Researcher: The target is an N-acetyltransferase domain-containing protein, or possibly one domain of it: MTEYKDSLAESFKAGVTTVRNDKFHRYELHVDGELAVISQFLDKPGHIDFIHTETKPQFNGQGLAKVLAHFALDDVVASGKRIIPHCPYIAAYLKKHEGYEQDVDWPAEMPVGEPDNE

The starting binder is a nanobody: QVQLQESGGGLVQPGGSLRLSCAASGSISSMFSMGWYRQDPGKGRELVALIYIGGVTEYAGSVKGRFTISRDNAKNTVYLEMSSLKPEDTAVYYCNADLNGISTPPQDFWGQGTQVTVSS

Here is the predicted structure of the unmutated complex.
């Protein structure tokens, strides 16, 4: 799995970096040094509460938000915290991708809204 | 540049209710949260309530169950419904807006404050 994941990540790696920014309370994806995607969160006891994901318009349609979601969710789980998906994009991602079911606490009412994009 | 206009403060008896409003204008495209802090004389500002983009809310423990924050996105206005008011709620209430978006650096904006006084 690691080798397949690394190979897949390598085909999407040209100029792409992902990072957690605790000062600004968000995960960030950069393309050639330019900020392209953010996923904003609240850092709660035992949980990371994802509240908003946003892609710059010129980077729409490239699957970058999906790359950031994968990085962010793996990072949260690795830190020993649980996921609250108030963000519509993260919620949709979790419904489409297996592997996080045991790490997610679904909110009682989901916020209304569209995912900001892919 | 964001401008915040507060209204709704005043004098009320214990057990009474007030509604505060804060309208935001200017460069608000990256607004992450809006809400209310309050300040007693000689002390720092403390959180009262915040509403984040997408509708998630946060309250200070001392006001949970008594205060409700809501937002009218069409007007870029937040409301604080305060009920069961106590003398301890007496303070200057400041509106806050935090911009933290992909297109702008994170930064805070504050209103000029509105006095709430709870007294017999």
């Amino acid at each position: 799995m690691t080798e397949y994941k690394d190979s897949l990540a390598e085909s999407f790696k040209a100029g792409v970096t992902t990072v957690r920014n605790d000062k600004f309370h968000r995960y960030e994806l950069h393309v050639d040094g330019e900020l392209a995607v953010i996923s904003q969160f609240l850092d709660k006891p035992g949980h990371i509460d994802f509240i908003h994901t946003e892609t710059k318009p010129q980077f729409n349609g490239q699957g970058l938000a999906k790359v950031l979601a994968h990085f962010a969710l793996d990072d949260v789980v690795a830190s020993g915290k649980r996921i609250i998906p108030h963000c519509p994009y993260i919620a949709a991602y979790l419904k489409k991708h297996e592997g996080y079911e045991q790490d997610v606490d679904w909110p009682a009412e989901m916020p209304v809204g569209e995912p900001d994009n892919e | 540049q964001v401008q915040l206009q507060e209204s709704g403060g005043g004098l009320v008896q214990p057990g009474g209710s007030l509604r505060l409003s804060c309208a935001a204008s200017g460069s608000i495209s990256s607004m992450f949260s809006m809400g209310w802090y309050r300040q007693d004389p000689g002390k720092g500002r403390e959180l009262v309530a915040l509403i984040y983009i997408g509708g998630v809310t946060e309250y200070a423990g001392s006001v949970k169950g008594r205060f409700t924050i809501s937002r009218d996105n069409a007007k870029n206005t937040v409301y604080l419904e305060m009920s069961s008011l106590k003398p301890e709620d007496t303070a200057v209430y400041y509106c806050n807006a935090d911009l933290n978006g992909i297109s702008t650096p994170p930064q805070d904006f504050w209103g000029q404050g509105t006095q709430v006084t709870v007294s017999s």

Where does it sit?

Modeller: Across the target's strands and neighbouring helices and loops, where hydrophobic L35, I38, L42 and I51 mix with polar R26, Q40, H52 and E54. Numbering is sequential along each chain, with no antibody scheme. All structures and outcomes here are computed predictions, unverified by experiment. Each step modifies the baseline, the best design so far.

Researcher: Would F32N/I53R tighten or loosen the grip on the target?

Modeller: Loosen it, by prediction. In CDR2, R53 adds a salt bridge to target E54. But CDR1's F32 rests against target Q40 and I51, whereas N32 only grazes Q40. Losing the ring may outweigh the new bridge.

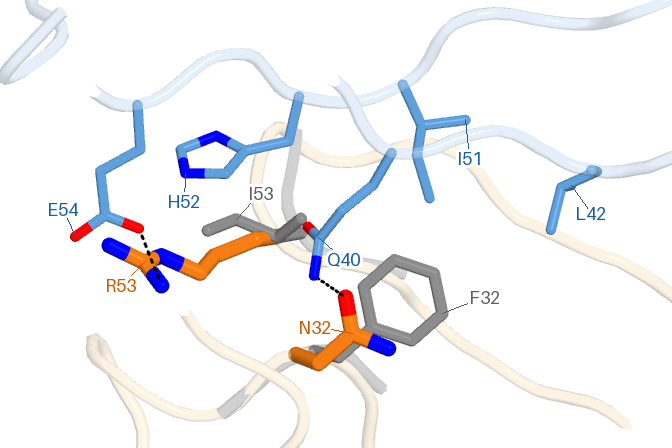
F32N/I53R beside target Q40, L42, I51, H52 and E54, with old side chains gray, new ones orange and target residues blue. Dashes in these pictures mark polar contacts in a single prediction; the text goes by what most predictions agree on, which may be fewer bonds.

Researcher: Is I102R/P106W in CDR3 a help or a hindrance?

Modeller: A major predicted hindrance, with no reliable placement. I102 nestles against target L35 through I38, and P106 against target F24. Charge on that hydrophobic patch or tryptophan's bulk could be responsible.

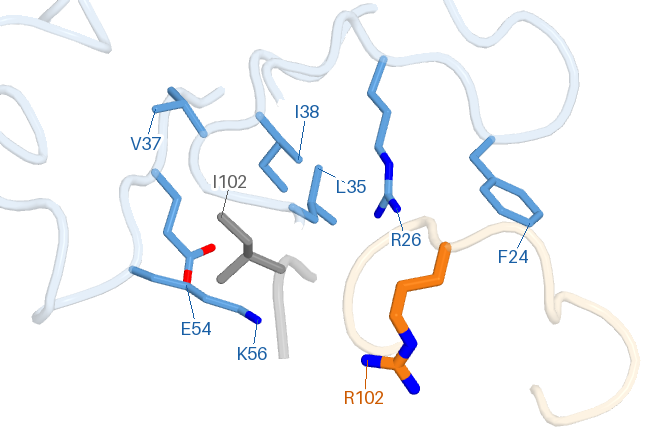
I102R overlaid on the baseline pose, near target L35, V37 and I38.

Researcher: How does I102V affect recognition?

Modeller: Predicted recognition improves, making this the baseline. Valine keeps the hydrophobic contacts, gives up target T55 and gains a backbone hydrogen bond to target E54. Being one carbon smaller may let the loop settle closer.

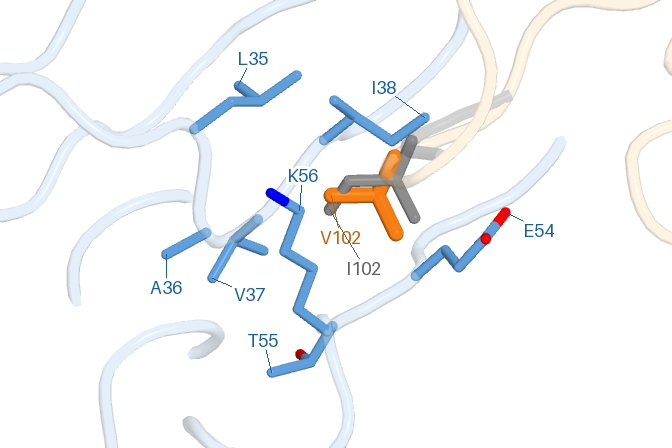
I102V among target L35, I38, E54 and T55.

Researcher: Would Y52Q/I53E tighten or loosen the grip?

Modeller: Loosen it sharply in the model, leaving no dependable pose. Both CDR2 residues offer nonpolar surface in the baseline, Y52 to target L42 and I53 to target H52. Polar replacements probably pack poorly, and glutamate may repel target E54.

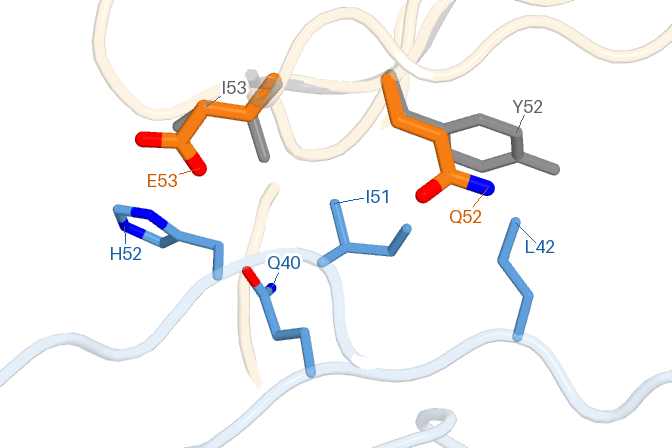
Y52Q/I53E overlaid on the baseline pose, near target L42, I51 and H52.

Researcher: Your verdict on G101S/S103Y?

Modeller: A predicted help, and both substitutions carry forward. S101 retains the backbone hydrogen bond to target R26, while Y103 lies against target K56, which serine only brushed. Binder T104 gains a backbone bond to target R26 and binder P105 meets target F24, although V102 leaves target V37. The ring against lysine's long chain plausibly contributes, but neither substitution is isolated.

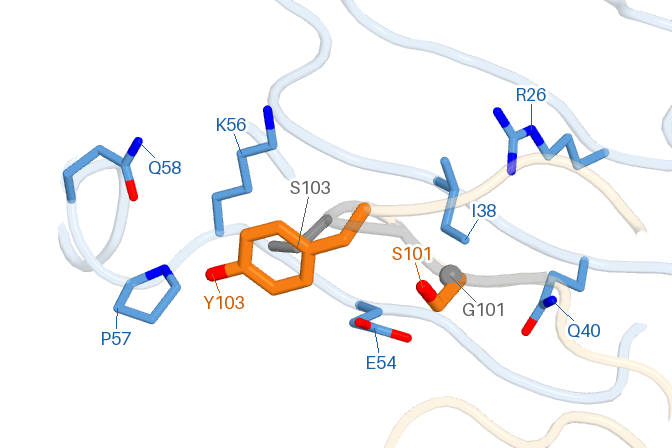
G101S/S103Y near target R26, E54 and K56.

Researcher: What does M31I do to recognition?

Modeller: It looks essentially the same in the model, so the baseline keeps methionine. Neither side chain at this CDR1 position steadily touches the target.

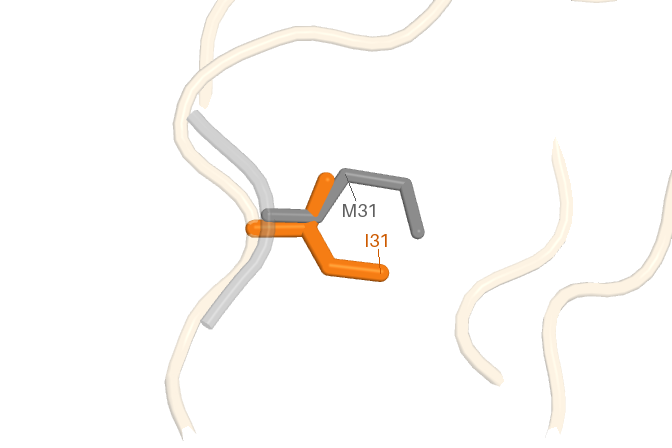
M31I, with no target residue close enough to draw.

Researcher: Is the grip tighter or looser with F32T/I53V/N100D?

Modeller: Much looser, by prediction, with no trustworthy placement. Binder N100 hydrogen-bonds to target R26, Q40 and the F24 backbone, and aspartate's side chain cannot donate such bonds. The other substitutions shrink side chains covering target Q40, I51 and H52, so all three may contribute.

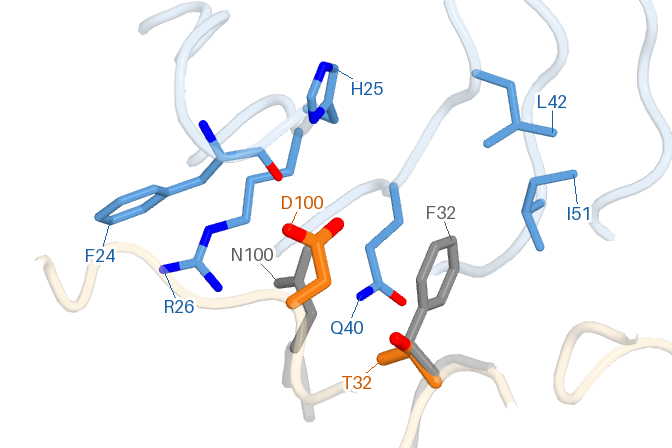
F32T/N100D overlaid on the baseline pose, near target F24, R26, Q40 and I51.

Researcher: Does I53R/G54A/G55D help or hinder?

Modeller: It helps in the model and becomes the baseline. Where isoleucine simply leaned on target H52, R53 contacts target I51 and H52, hydrogen-bonds to Q40 and H52, and forms a salt bridge with E54. Its long stem and charged tip seem suited to this mixed surface. Binder A54 reaches target I51 and H86, which glycine did not, while position 55 still makes no steady contact.

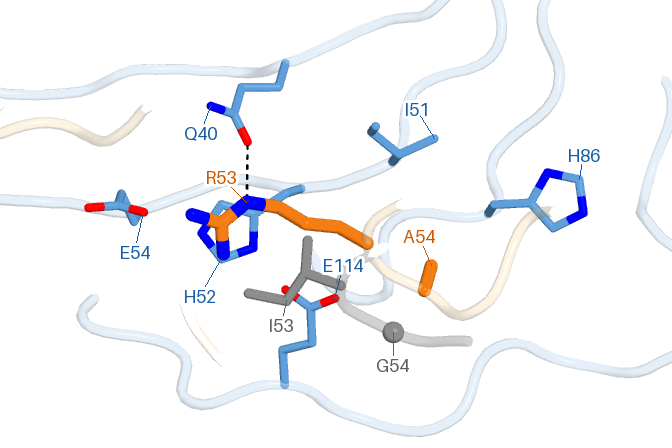
I53R/G54A near target Q40, I51, H52, E54 and H86.

Researcher: How does recognition fare with R53L/A54G/S101F?

Modeller: It is predicted to suffer badly, and no convincing pose emerges. Leucine cannot make arginine's polar bonds, glycine removes the methyl against target I51 and H86, and phenylalanine may crowd the loop beside target R26.

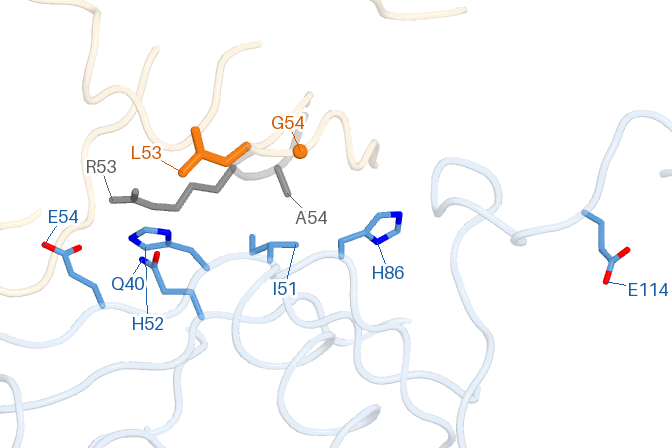
R53L/A54G near target I51, H52, E54 and H86.

Researcher: Would S101E/T104V tighten or loosen the hold?

Modeller: Loosen it greatly, the model suggests, with placement uncertain. Both original residues bond to target R26 through their backbones, so those contacts don't readily explain the loss. Altered loop shape is one possibility.

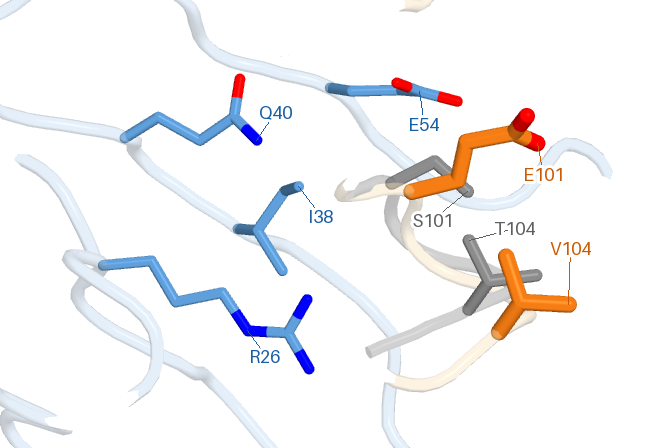
S101E/T104V near target R26, I38, Q40 and E54.

Researcher: Is Y52S/V56T/P106L a help, a hindrance or neither?

Modeller: A large predicted hindrance, without a reliable pose. Binder Y52 and V56 together cover target L42, I51 and H86, which small polar residues probably do poorly. Leucine may also relax the proline-stiffened loop beside target F24.

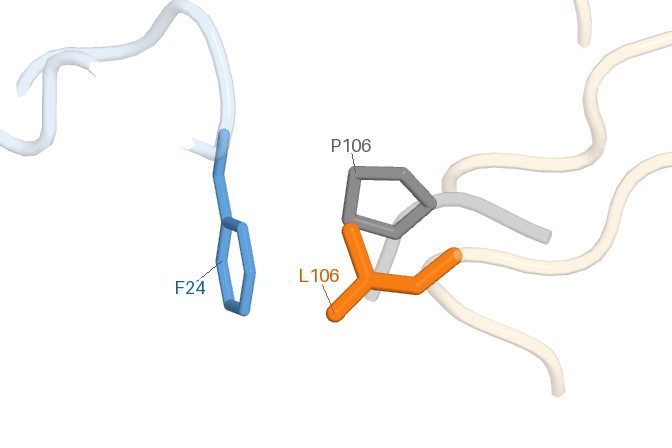
P106L overlaid on the baseline pose, beside target F24.

Researcher: What happens to recognition with F32Y/V102A?

Modeller: Predicted recognition suffers. Y32 adds a hydrogen bond to the target's F41 backbone but loses target L42. A102 keeps its backbone bond to target E54 yet no longer reaches target L35 or V37. The new bond apparently cannot repay the lost hydrophobic packing.

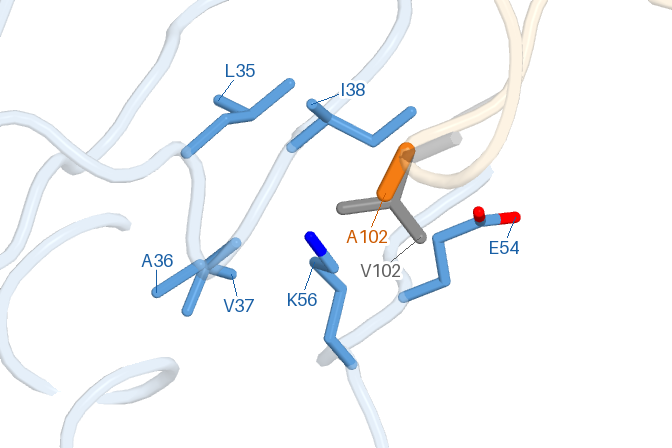
V102A among target L35, V37, I38 and E54.

Researcher: Does R53I/Y103S tighten or loosen the grip?

Modeller: It loosens the modelled grip severely. I53 retains only packing against target H52, losing the hydrogen bonds and salt bridge, while S103 just skims target E54 and K56. Binder F32 also slips off target H25 and L42.

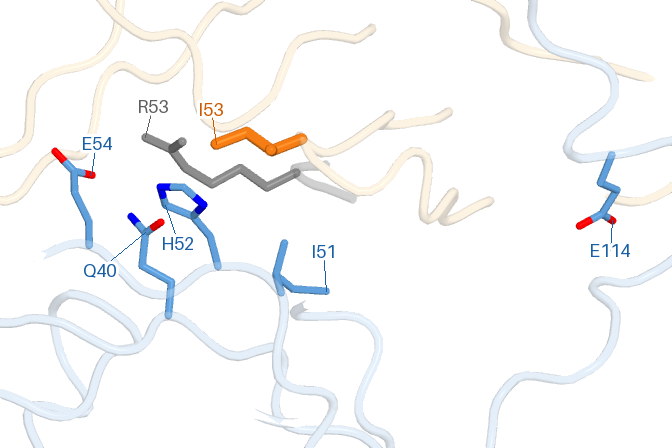
R53I near target Q40, I51, H52 and E54.

Researcher: And D108E, help or hindrance?

Modeller: Neither, really, by prediction, so the baseline stands. This CDR3 substitution preserves the charge, and neither residue holds a target contact.

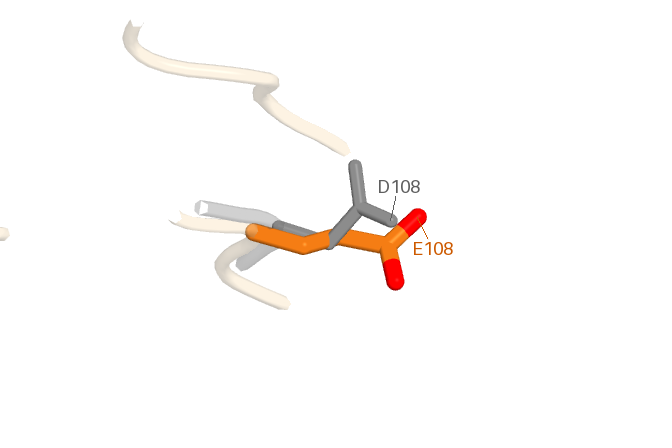
D108E, with no target residue close enough to draw.

Researcher: How does S101K/V102K affect recognition?

Modeller: Expected recognition suffers greatly, and the binder finds no convincing position. The lysines bring positive charge near target R26 and K56, and one replaces valine on the hydrophobic patch. Repulsion and charge burial are both plausible.

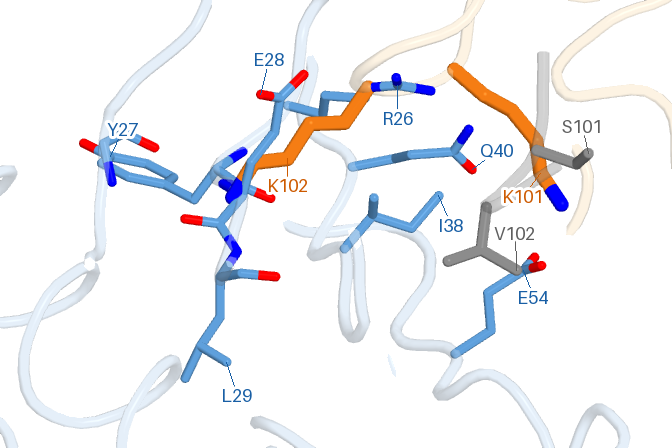
S101K/V102K overlaid on the baseline pose, near target R26, I38 and E54.

Researcher: Tighter or looser with Y52A/V56I/P105T?

Modeller: Looser, in the model. I56 still touches target I51 and H86, and T105 target F24, but A52 loses target I51 and scarcely reaches L42. Binder R53 also loses its bond to target Q40. New contacts, including binder L50 against target L42, seem insufficient to compensate.

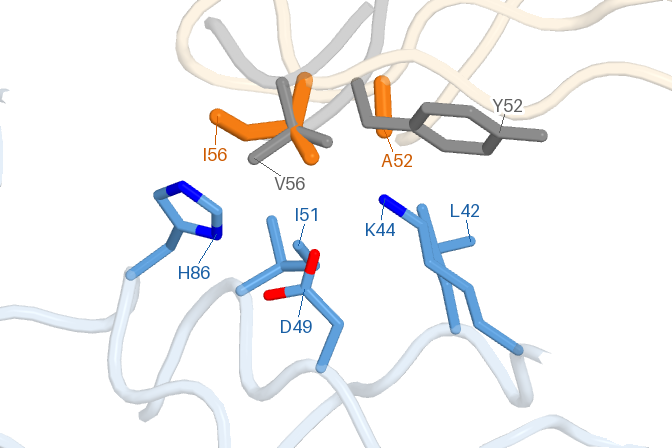
Y52A/V56I near target L42, I51 and H86.

Researcher: Your verdict on R53I/A54G?

Modeller: A predicted hindrance. Arginine's bonds to target Q40, H52 and E54 vanish, as does alanine's packing against target I51 and H86. The drop is smaller than in the R53I/Y103S step, which suggests that binder Y103 matters in its own right.

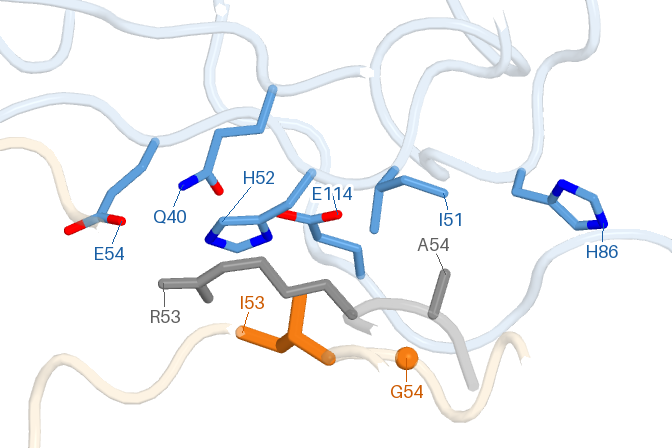
R53I/A54G near target Q40, I51, H52, E54 and H86.

Researcher: What is the effect of N100S/S101E on recognition?

Modeller: It falls steeply in the prediction, with no dependable placement. Serine may be too short for asparagine's bonds to target F24, R26 and Q40. Glutamate at binder position 101 again accompanies a large loss despite target R26 nearby, though neither step isolates it.

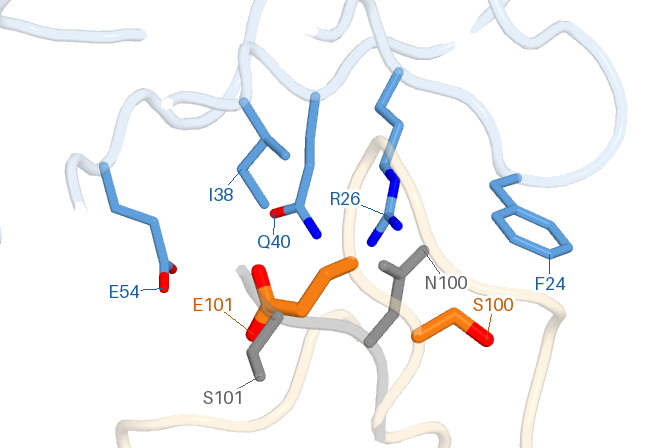
N100S/S101E overlaid on the baseline pose, near target F24, R26 and Q40.

Researcher: Would R53M/V102W tighten or loosen the grip?

Modeller: Loosen it greatly, by prediction. Methionine preserves packing against target I51 and H52 but none of arginine's polar bonds. W102 covers the hydrophobic patch, yet its backbone bond switches from target E54 to R26, and binder N100 loses its bond to target R26. The large ring may displace the loop.

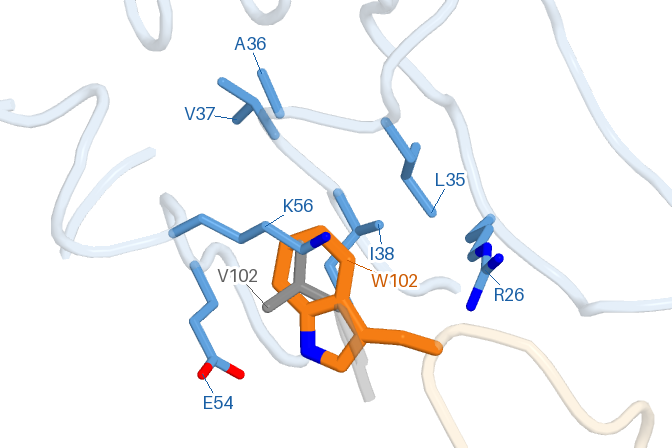
V102W among target R26, L35, I38 and E54.

Researcher: Which design comes out best overall?

Modeller: The one carrying I53R/G54A/G55D/G101S/I102V/S103Y, with a confidently modelled interface and far better predicted binding than the start: QVQLQESGGGLVQPGGSLRLSCAASGSISSMFSMGWYRQDPGKGRELVALIYRADVTEYAGSVKGRFTISRDNAKNTVYLEMSSLKPEDTAVYYCNADLNSVYTPPQDFWGQGTQVTVSS

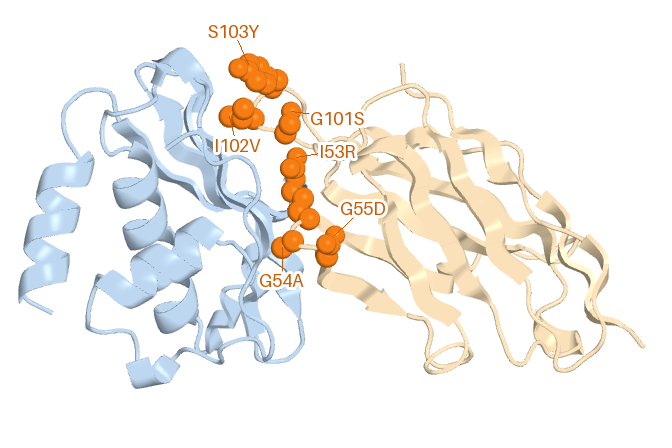
The final complex, with the target pale blue, the binder pale orange and side chains differing from the start as orange spheres.

Researcher: What does this target want from a binder?

Modeller: In CDR1 and CDR2, the predictions favor aromatic F32 and Y52 over target L42 and I51, small hydrophobic A54 and V56 against target I51 and H86, and R53 linking target Q40, H52 and E54. In CDR3, they favor N100's hydrogen-bonding amide, a small residue at 101 beside target R26, valine at 102 on the hydrophobic patch, Y103 against target K56, and prolines 105 and 106 by target F24.

They disfavor charge or bulk at binder positions 101 and 102, trading interface rings for small or polar residues, and giving up the polar bonds of R53 or N100. Among these preferences, only valine over isoleucine at 102 rests on a lone substitution; the rest are inferred from combinations.